# Shaping a minibinder for a DUF7000 protein

The starting design is a 68-residue minibinder that lays two helices against a DUF7000 domain-containing protein, covering a proline-rich loop and a neighbouring helix.

Target sequence: MNLDPALLETYRTLLQTTDLQKAYQEFIRLFRFLRNELERQLPDFRFQSGITENAMDYAYFSFTNPALKEKGLKLVVVFDHKKFRLEVWLSGVNRTAQCRWAEHWSACPPPMELTQNPSHTDFVVRLPVETDLCDGNKTVAAVGEATEQLFQILAF

Starting binder: MSEEEKKEKREELEEALAFFEKQMKKIEKKYAGKGEDGAKEFRAEVAKLMAFKKFILKKNFGIDLDEQ

Backbone model:
């Protein structure tokens, strides 16, 4: 297997001549702050230890409570690097739960998005989060509100 | 907000309203013909749907259904 020389050169140039590495580290500081603040504000939830980074594709952390766990569900805060956007996902804990809940709801109100392919996506329902990412407290509040909205869909 | 963004927001609102109208019709069909025996459950399901609709419309579209 050979690397694409143009992509490798792009990566080297960005690392050496821009603030890319520092900017990524600053974002990760924000995302860790977000996880820690949500954990403090949601004491009835059990959170994933730390955050997960994934090759600048998604960064995420998951959390659940007894009501969600009984239903085979969890919540996930996701940052999509390419879209440069936070989302909150309601996800199945396994493929069986994922497919069952996607079929059960069959639709959801915008701006919520129901997966069109539950066997191949990692969310059942997702909700984009609109916020000023530079403001950590506004970001925590916006993610909390999105979490609350997603939790409401469980009544149906 | 650009004209394109305003159009997208109106379309999103219309889709949300259509979703809630469809859910209301499903509840009405579920309890059709059940008379008094289903009335309490019907009212409970309608109340839950309307609470959800109110929440979504307020949070995402700035519409407060309690205001006239």
């Amino acid at each position: 297997m050979n690397l694409d020389p143009a992509l490798l050169e792009t990566y080297r140039t960005l690392l050496q001549t821009t603030d890319l590495q520092k900017a990524y580290q600053e974002f990760i500081r924000l995302f860790r702050f977000l996880r820690n603040e949500l954990e403090r504000q949601l004491p009835d939830f059990r959170f994933q230890s730390g955050i997960t980074e994934n090759a600048m594709d998604y960064a995420y952390f998951s959390f659940t409570n007894p009501a969600l766990k009984e239903k085979g569900l969890k919540l996930v805060v996701v940052f999509d690097h390419k879209k440069f956007r936070l989302e909150v996902w309601l996800s199945g804990v396994n493929r069986t739960a994922q497919c069952r809940w996607a079929e059960h709801w069959s639709a959801c109100p915008p701006p919520m998005e129901l997966t069109q392919n539950p066997s191949h996506t990692d969310f059942v329902v997702r909700l984009p989060v609109e916020t000023d990412l530079c403001d950590g407290n506004k970001t925590v509040a916006a993610v909390g509100e999105a979490t609350e909205q997603l939790f409401q869909i469980l009544a149906f | 907000m650009s004209e394109e963004e305003k159009k997208e927001k109106r379309e999103e609102l219309e889709e949300a309203l259509a979703f809630f109208e469809k859910q209301m019709k499903k509840i009405e069909k579920k309890y059709a013909g059940k008379g008094e025996d289903g009335a309490k459950e019907f009212r409970a399901e309608v109340a839950k749907l309307m609470a959800f609709k109110k929440f979504i419309l307020k949070k995402n579209f700035g519409i407060d259904l309690d205001e006239q």

The binder's first helix follows the target loop from A107 to P111. Its second sets F52 among target P109, M112, Q152, I153 and F156. Below, residues numbered above 100 are the target's, and the rest are the binder's. All structures and binding outcomes are computed, not measured.

## The proline loop and its neighbouring helix

Design 1 swaps F to R at position 20, L to K at position 49 and F to R at position 55. F20 touches target P109, L49 touches F156, and F55 lies against E148, Q149 and Q152. Which way does predicted binding move?

Result: Downward, with no reliable placement of the binder. Charged groups probably suit these packing sites poorly, though no single swap can be blamed. The start remains the running best.

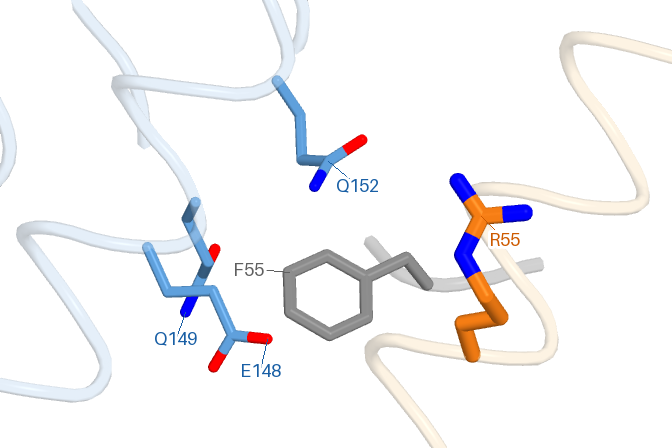
F to R at position 55, overlaid on the earlier pose near target E148, Q149 and Q152, with the old side chain gray, the new orange and the target's residues blue. The close-ups each come from a single predicted structure, whose polar contacts are dashed; the discussion ignores those that don't recur across predictions.

Design 2 swaps K to T at position 59, where lysine grazes target E145 and Q149. True or false: predicted binding weakens?

Result: False, it is predicted to strengthen. T59 settles against both residues, and binder I56 gains contact with Q149. A short, less flexible side chain may fit this helix more snugly. This becomes the running best.

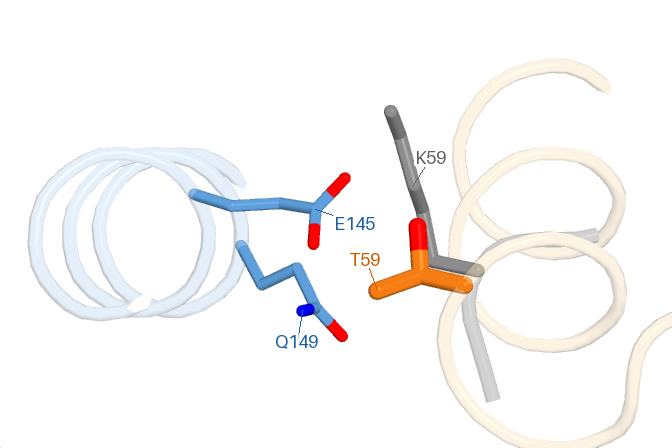
K to T at position 59, beside target E145 and Q149.

Design 3 swaps F to W at position 19 and T to R at position 59. F19 rests on target A107, C108 and P109, and T59 on E145 and Q149. Would the modelled complex be more or less stable?

Result: About equally stable, so neither swap is kept. W19 adds a hydrogen bond to A107's backbone and reaches F156, R59 forms a salt bridge with E145 but leaves Q149, and binder I56 loses P109. Gains and losses may cancel.

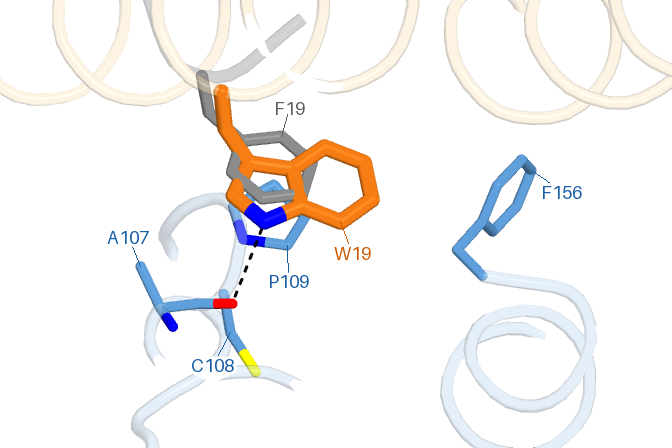
F to W at position 19, with target A107, C108, P109 and F156.

Design 4 swaps F to S at position 20 and F to L at position 61. F20 leans on target P109, while F61 only brushes P110 and P111. In which direction, if any, does predicted binding shift?

Result: Sharply downward, and no dependable complex emerges. Aromatic rings pack well against proline, so losing one or both may leave the loop unsupported.

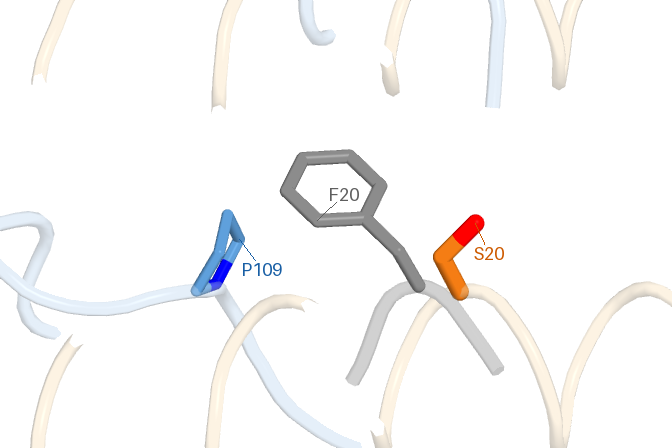
F to S at position 20, next to target P109.

Design 5 swaps E to V at position 15, which contacts target P110. True or false: this makes a weaker predicted binder?

Result: False; predicted binding barely shifts, and E15 stays. Valine also touches P110, suggesting that this contact needs a little carbon surface more than a charge.

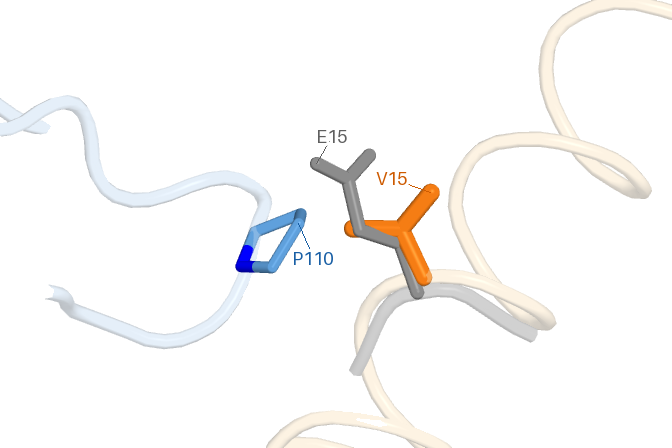
E to V at position 15, beside target P110.

Design 6 swaps A to M at position 16 and F to W at position 55. A16 skims target P110, and F55 covers E145, E148, Q149 and Q152. Would the modelled complex gain or lose stability?

Result: It is predicted to be far less stable, and the binder's position becomes uncertain. Both side chains grow, so crowding at either site is plausible.

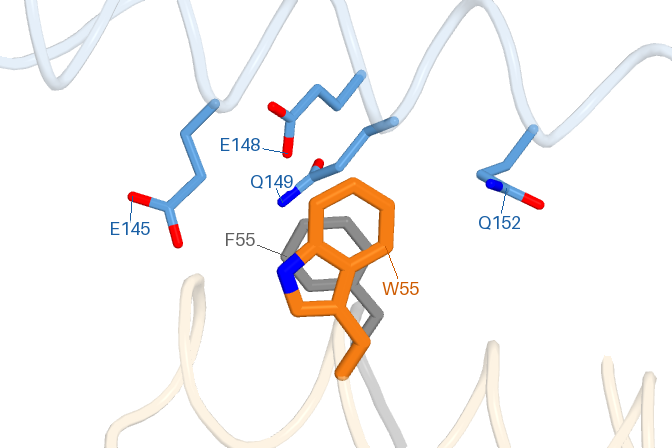
F to W at position 55, with target E145, E148, Q149 and Q152.

## Between P109 and F156

Design 7 swaps F to W at position 19 alone, replacing the ring on target A107, C108 and P109. Does predicted binding move up, down or neither?

Result: Up, giving a new running best. W19 keeps those contacts, reaches F156 and hydrogen-bonds to A107's backbone, although binder I56 loses P109. Tryptophan's larger ring and its NH donor probably explain the gain. In hindsight, R59 appears to offset this benefit in design 3.

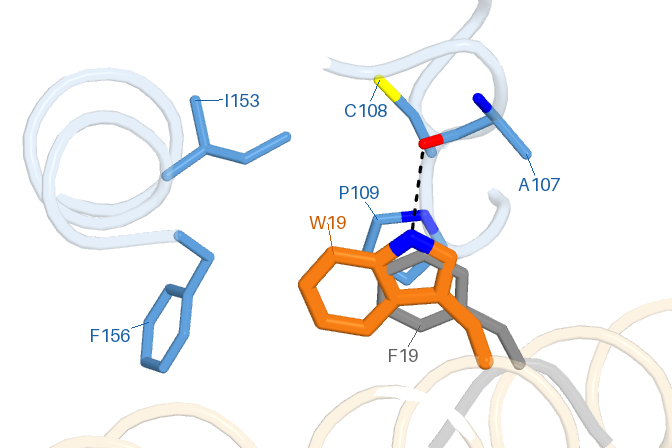
F to W at position 19, among target A107, C108, P109, I153 and F156.

Design 8 swaps E to L at position 12, L to Q at position 49 and F to N at position 52. E12 touches target P110, L49 touches F156, and F52 sits among P109, M112, Q152, I153 and F156. True or false: predicted binding weakens?

Result: True, by a large margin, with no trustworthy bound arrangement. Polar amides at 49 and 52 probably undermine the hydrophobic centre, although the swaps are not tested separately.

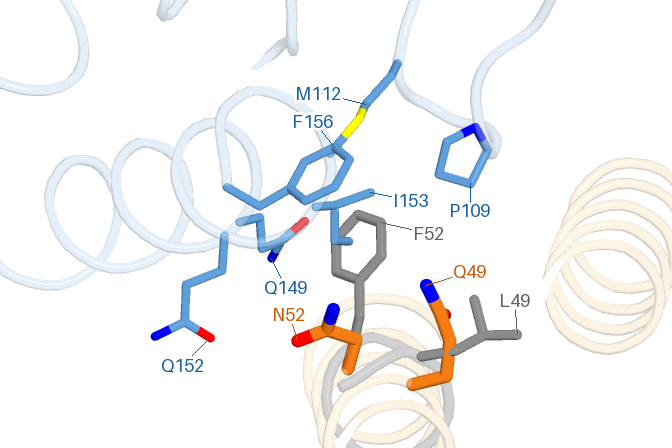
F to N at position 52 and L to Q at position 49, with target residues including P109, M112, I153 and F156.

## Around P111 and Q149

Design 9 swaps N to Y at position 60. Asparagine rests on target P111 and hydrogen-bonds to Q149. Would the modelled complex be more or less stable?

Result: Less stable. Y60 keeps P111, extends to L127, P128 and E130, and hydrogen-bonds to P128's backbone. However, the Q149 bond disappears, binder F52 loses Q152 and F156, and F55 trades E148 for L127. In this setting, the longer reach seems to cost more than it earns.

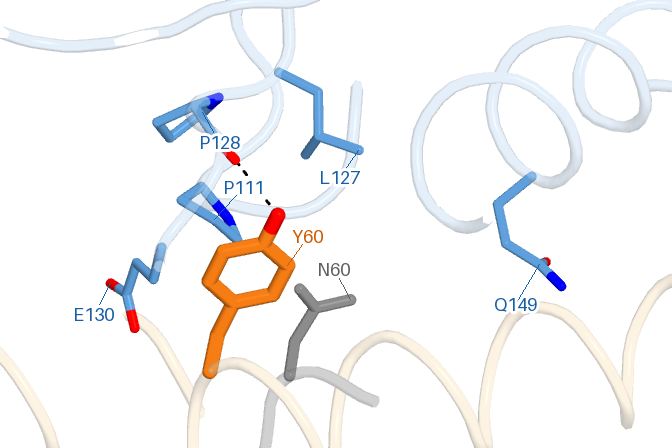
N to Y at position 60, with target P111, L127, P128, E130 and Q149.

Design 10 swaps N to M at position 60, again replacing the partner of target P111 and Q149. Which way does predicted binding go?

Result: Steeply downward, and the binder finds no convincing placement. Methionine cannot reproduce the amide's hydrogen bonding, which may leave Q149 unsatisfied.

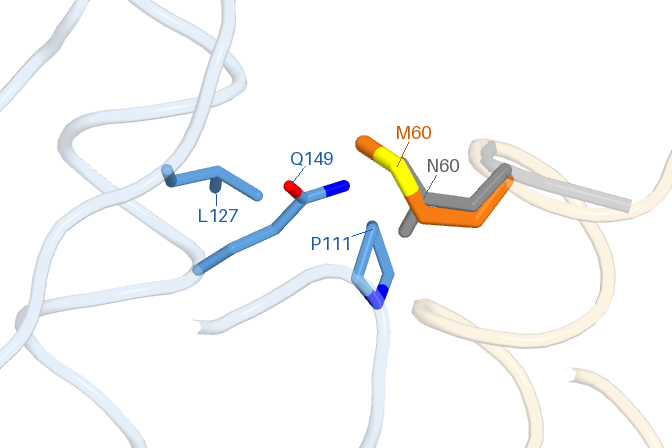
N to M at position 60, near target P111, L127 and Q149.

Design 11 swaps K to R at position 9, L to M at position 49 and N to Y at position 60. K9 grazes target E130, L49 touches F156, and N60 meets P111 and Q149. True or false: the predicted grip loosens?

Result: True, greatly. R9 and M49 keep similar contacts, while Y60 again exchanges the Q149 bond for one to P128's backbone. Binder F52 and F55 both lose Q152, suggesting a drift off the target helix, though the contacts do not explain the drop's size.

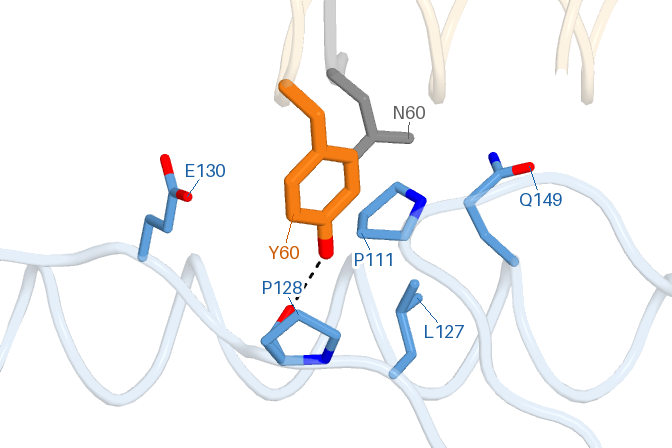
N to Y at position 60, beside target P111, L127, P128, E130 and Q149.

## The rim of the hydrophobic patch

Design 12 swaps E to F at position 12 and I to L at position 56. E12 touches target P110, and I56 touches Q149. Would the modelled complex become more or less stable?

Result: More stable, so both swaps join the running best. F12 covers P110 and P111, L56 moves onto P109, and binder K48 gains F156 while F55 loses Q152. Better nonpolar coverage of the prolines probably helps, but the credit cannot be divided.

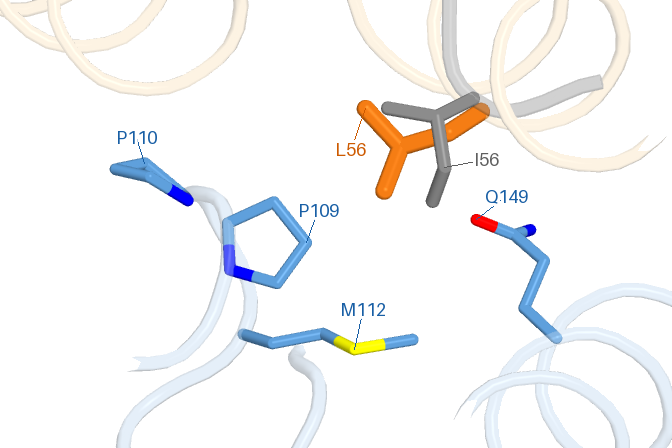
I to L at position 56, with target P109, P110, M112 and Q149.

Design 13 swaps N to F at position 60, where asparagine still touches target P111 and hydrogen-bonds to Q149. What direction does predicted binding take?

Result: Downward. F60 contacts P111, L127 and Q149, but binder K48 loses F156 and T59 loses Q149. A new hydrogen bond from F55's backbone to Q149 apparently cannot make up for losing asparagine's.

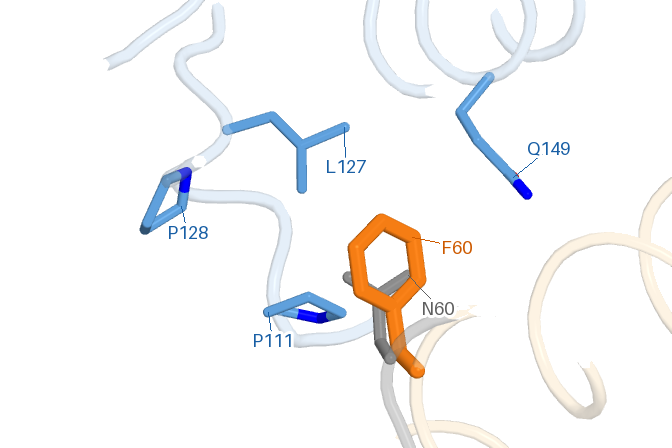
N to F at position 60, with target P111, L127, P128 and Q149.

Design 14 swaps K to I at position 48, where lysine lies against target F156. True or false: predicted binding becomes weaker?

Result: True, it is predicted to be much weaker. I48 hardly reaches F156. Lysine's long carbon chain may span a gap that branched isoleucine cannot, although this change alone scarcely explains so large a fall.

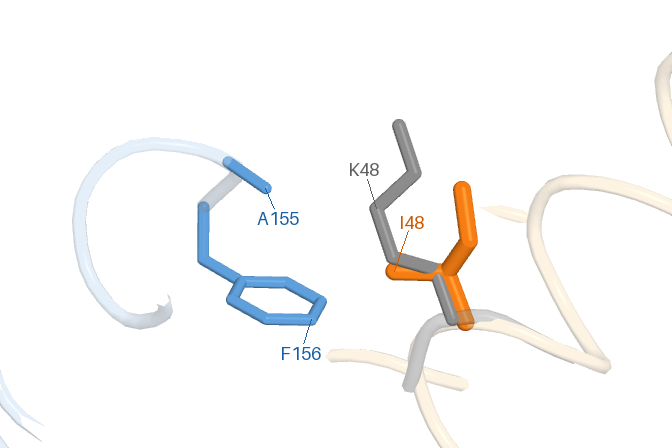
K to I at position 48, near target A155 and F156.

Design 15 swaps K to R at position 48 and N to Y at position 60. K48 touches target F156, and N60 meets P111 and Q149. Would modelled stability rise or fall?

Result: It falls. R48 retains F156, while Y60 touches P111, L127 and Q149 and hydrogen-bonds to P128's backbone. Q149 gains a bond from F55's backbone but loses asparagine's bond and its contact with T59, which may again be the cost.

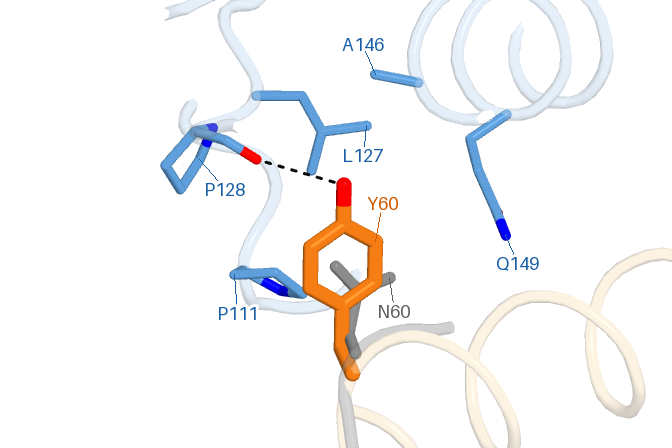
N to Y at position 60, with target P111, L127, P128, A146 and Q149.

Design 16 swaps F to S at position 55, N to Y at position 60 and F to Y at position 61. F55 covers target E145, E148 and Q149, N60 meets P111 and Q149, and F61 rests on P110 and P111. Which way does predicted binding move?

Result: Upward, and all three swaps are kept. S55 hydrogen-bonds to Q149 through side chain and backbone, and T59 now bonds to E145 and Q149. Y60 touches P111 and L127 and bonds to P128's backbone, while Y61 keeps P111 and bonds to P110's backbone. K48 loses F156. Giving Q149 new side-chain partners may be what makes Y60 affordable, though no swap's contribution is isolated.

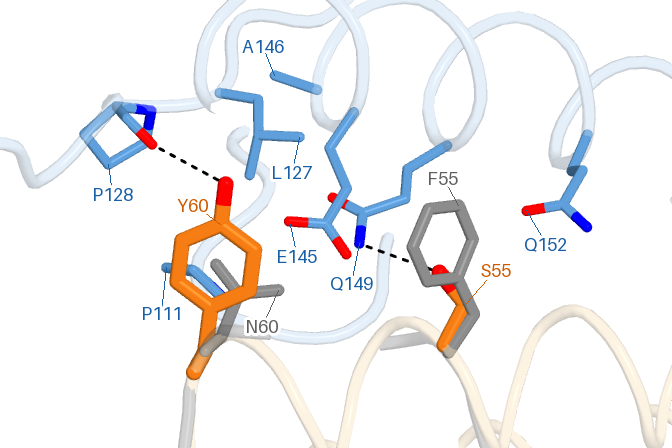
N to Y at position 60 and F to S at position 55, with target residues including P111, L127, P128, E145 and Q149.

## The whole interface

Design 16 is the overall best, with far better predicted binding than the start and a confidently modelled interface. It carries the new residues F12, W19, S55, L56, T59, Y60 and Y61.

Final binder: MSEEEKKEKREFLEEALAWFEKQMKKIEKKYAGKGEDGAKEFRAEVAKLMAFKKSLLKTYYGIDLDEQ

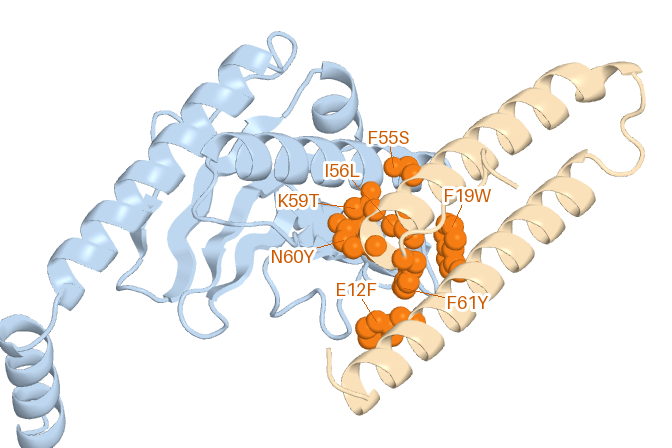
The final complex, with the target pale blue, the binder pale orange and side chains that differ from the start as orange spheres.

The predictions favor aromatic and other nonpolar side chains over the target's prolines and F156: F52 at the centre, surrounded by F12, W19, F20, L49 and L56. They also favor rings that can hydrogen-bond to the target backbone, most clearly W19, with Y60 and Y61 succeeding in combination with S55. Facing E145 and Q149, they favor small polar residues such as S55 and T59. Position 15 accepts glutamate or valine.

They argue against isoleucine at 48, and against removing N60 unless another side chain hydrogen-bonds to Q149. On the less direct evidence of combined swaps, they also discourage polar or charged residues at 20, 49 and 52, and added bulk at 16 and 55.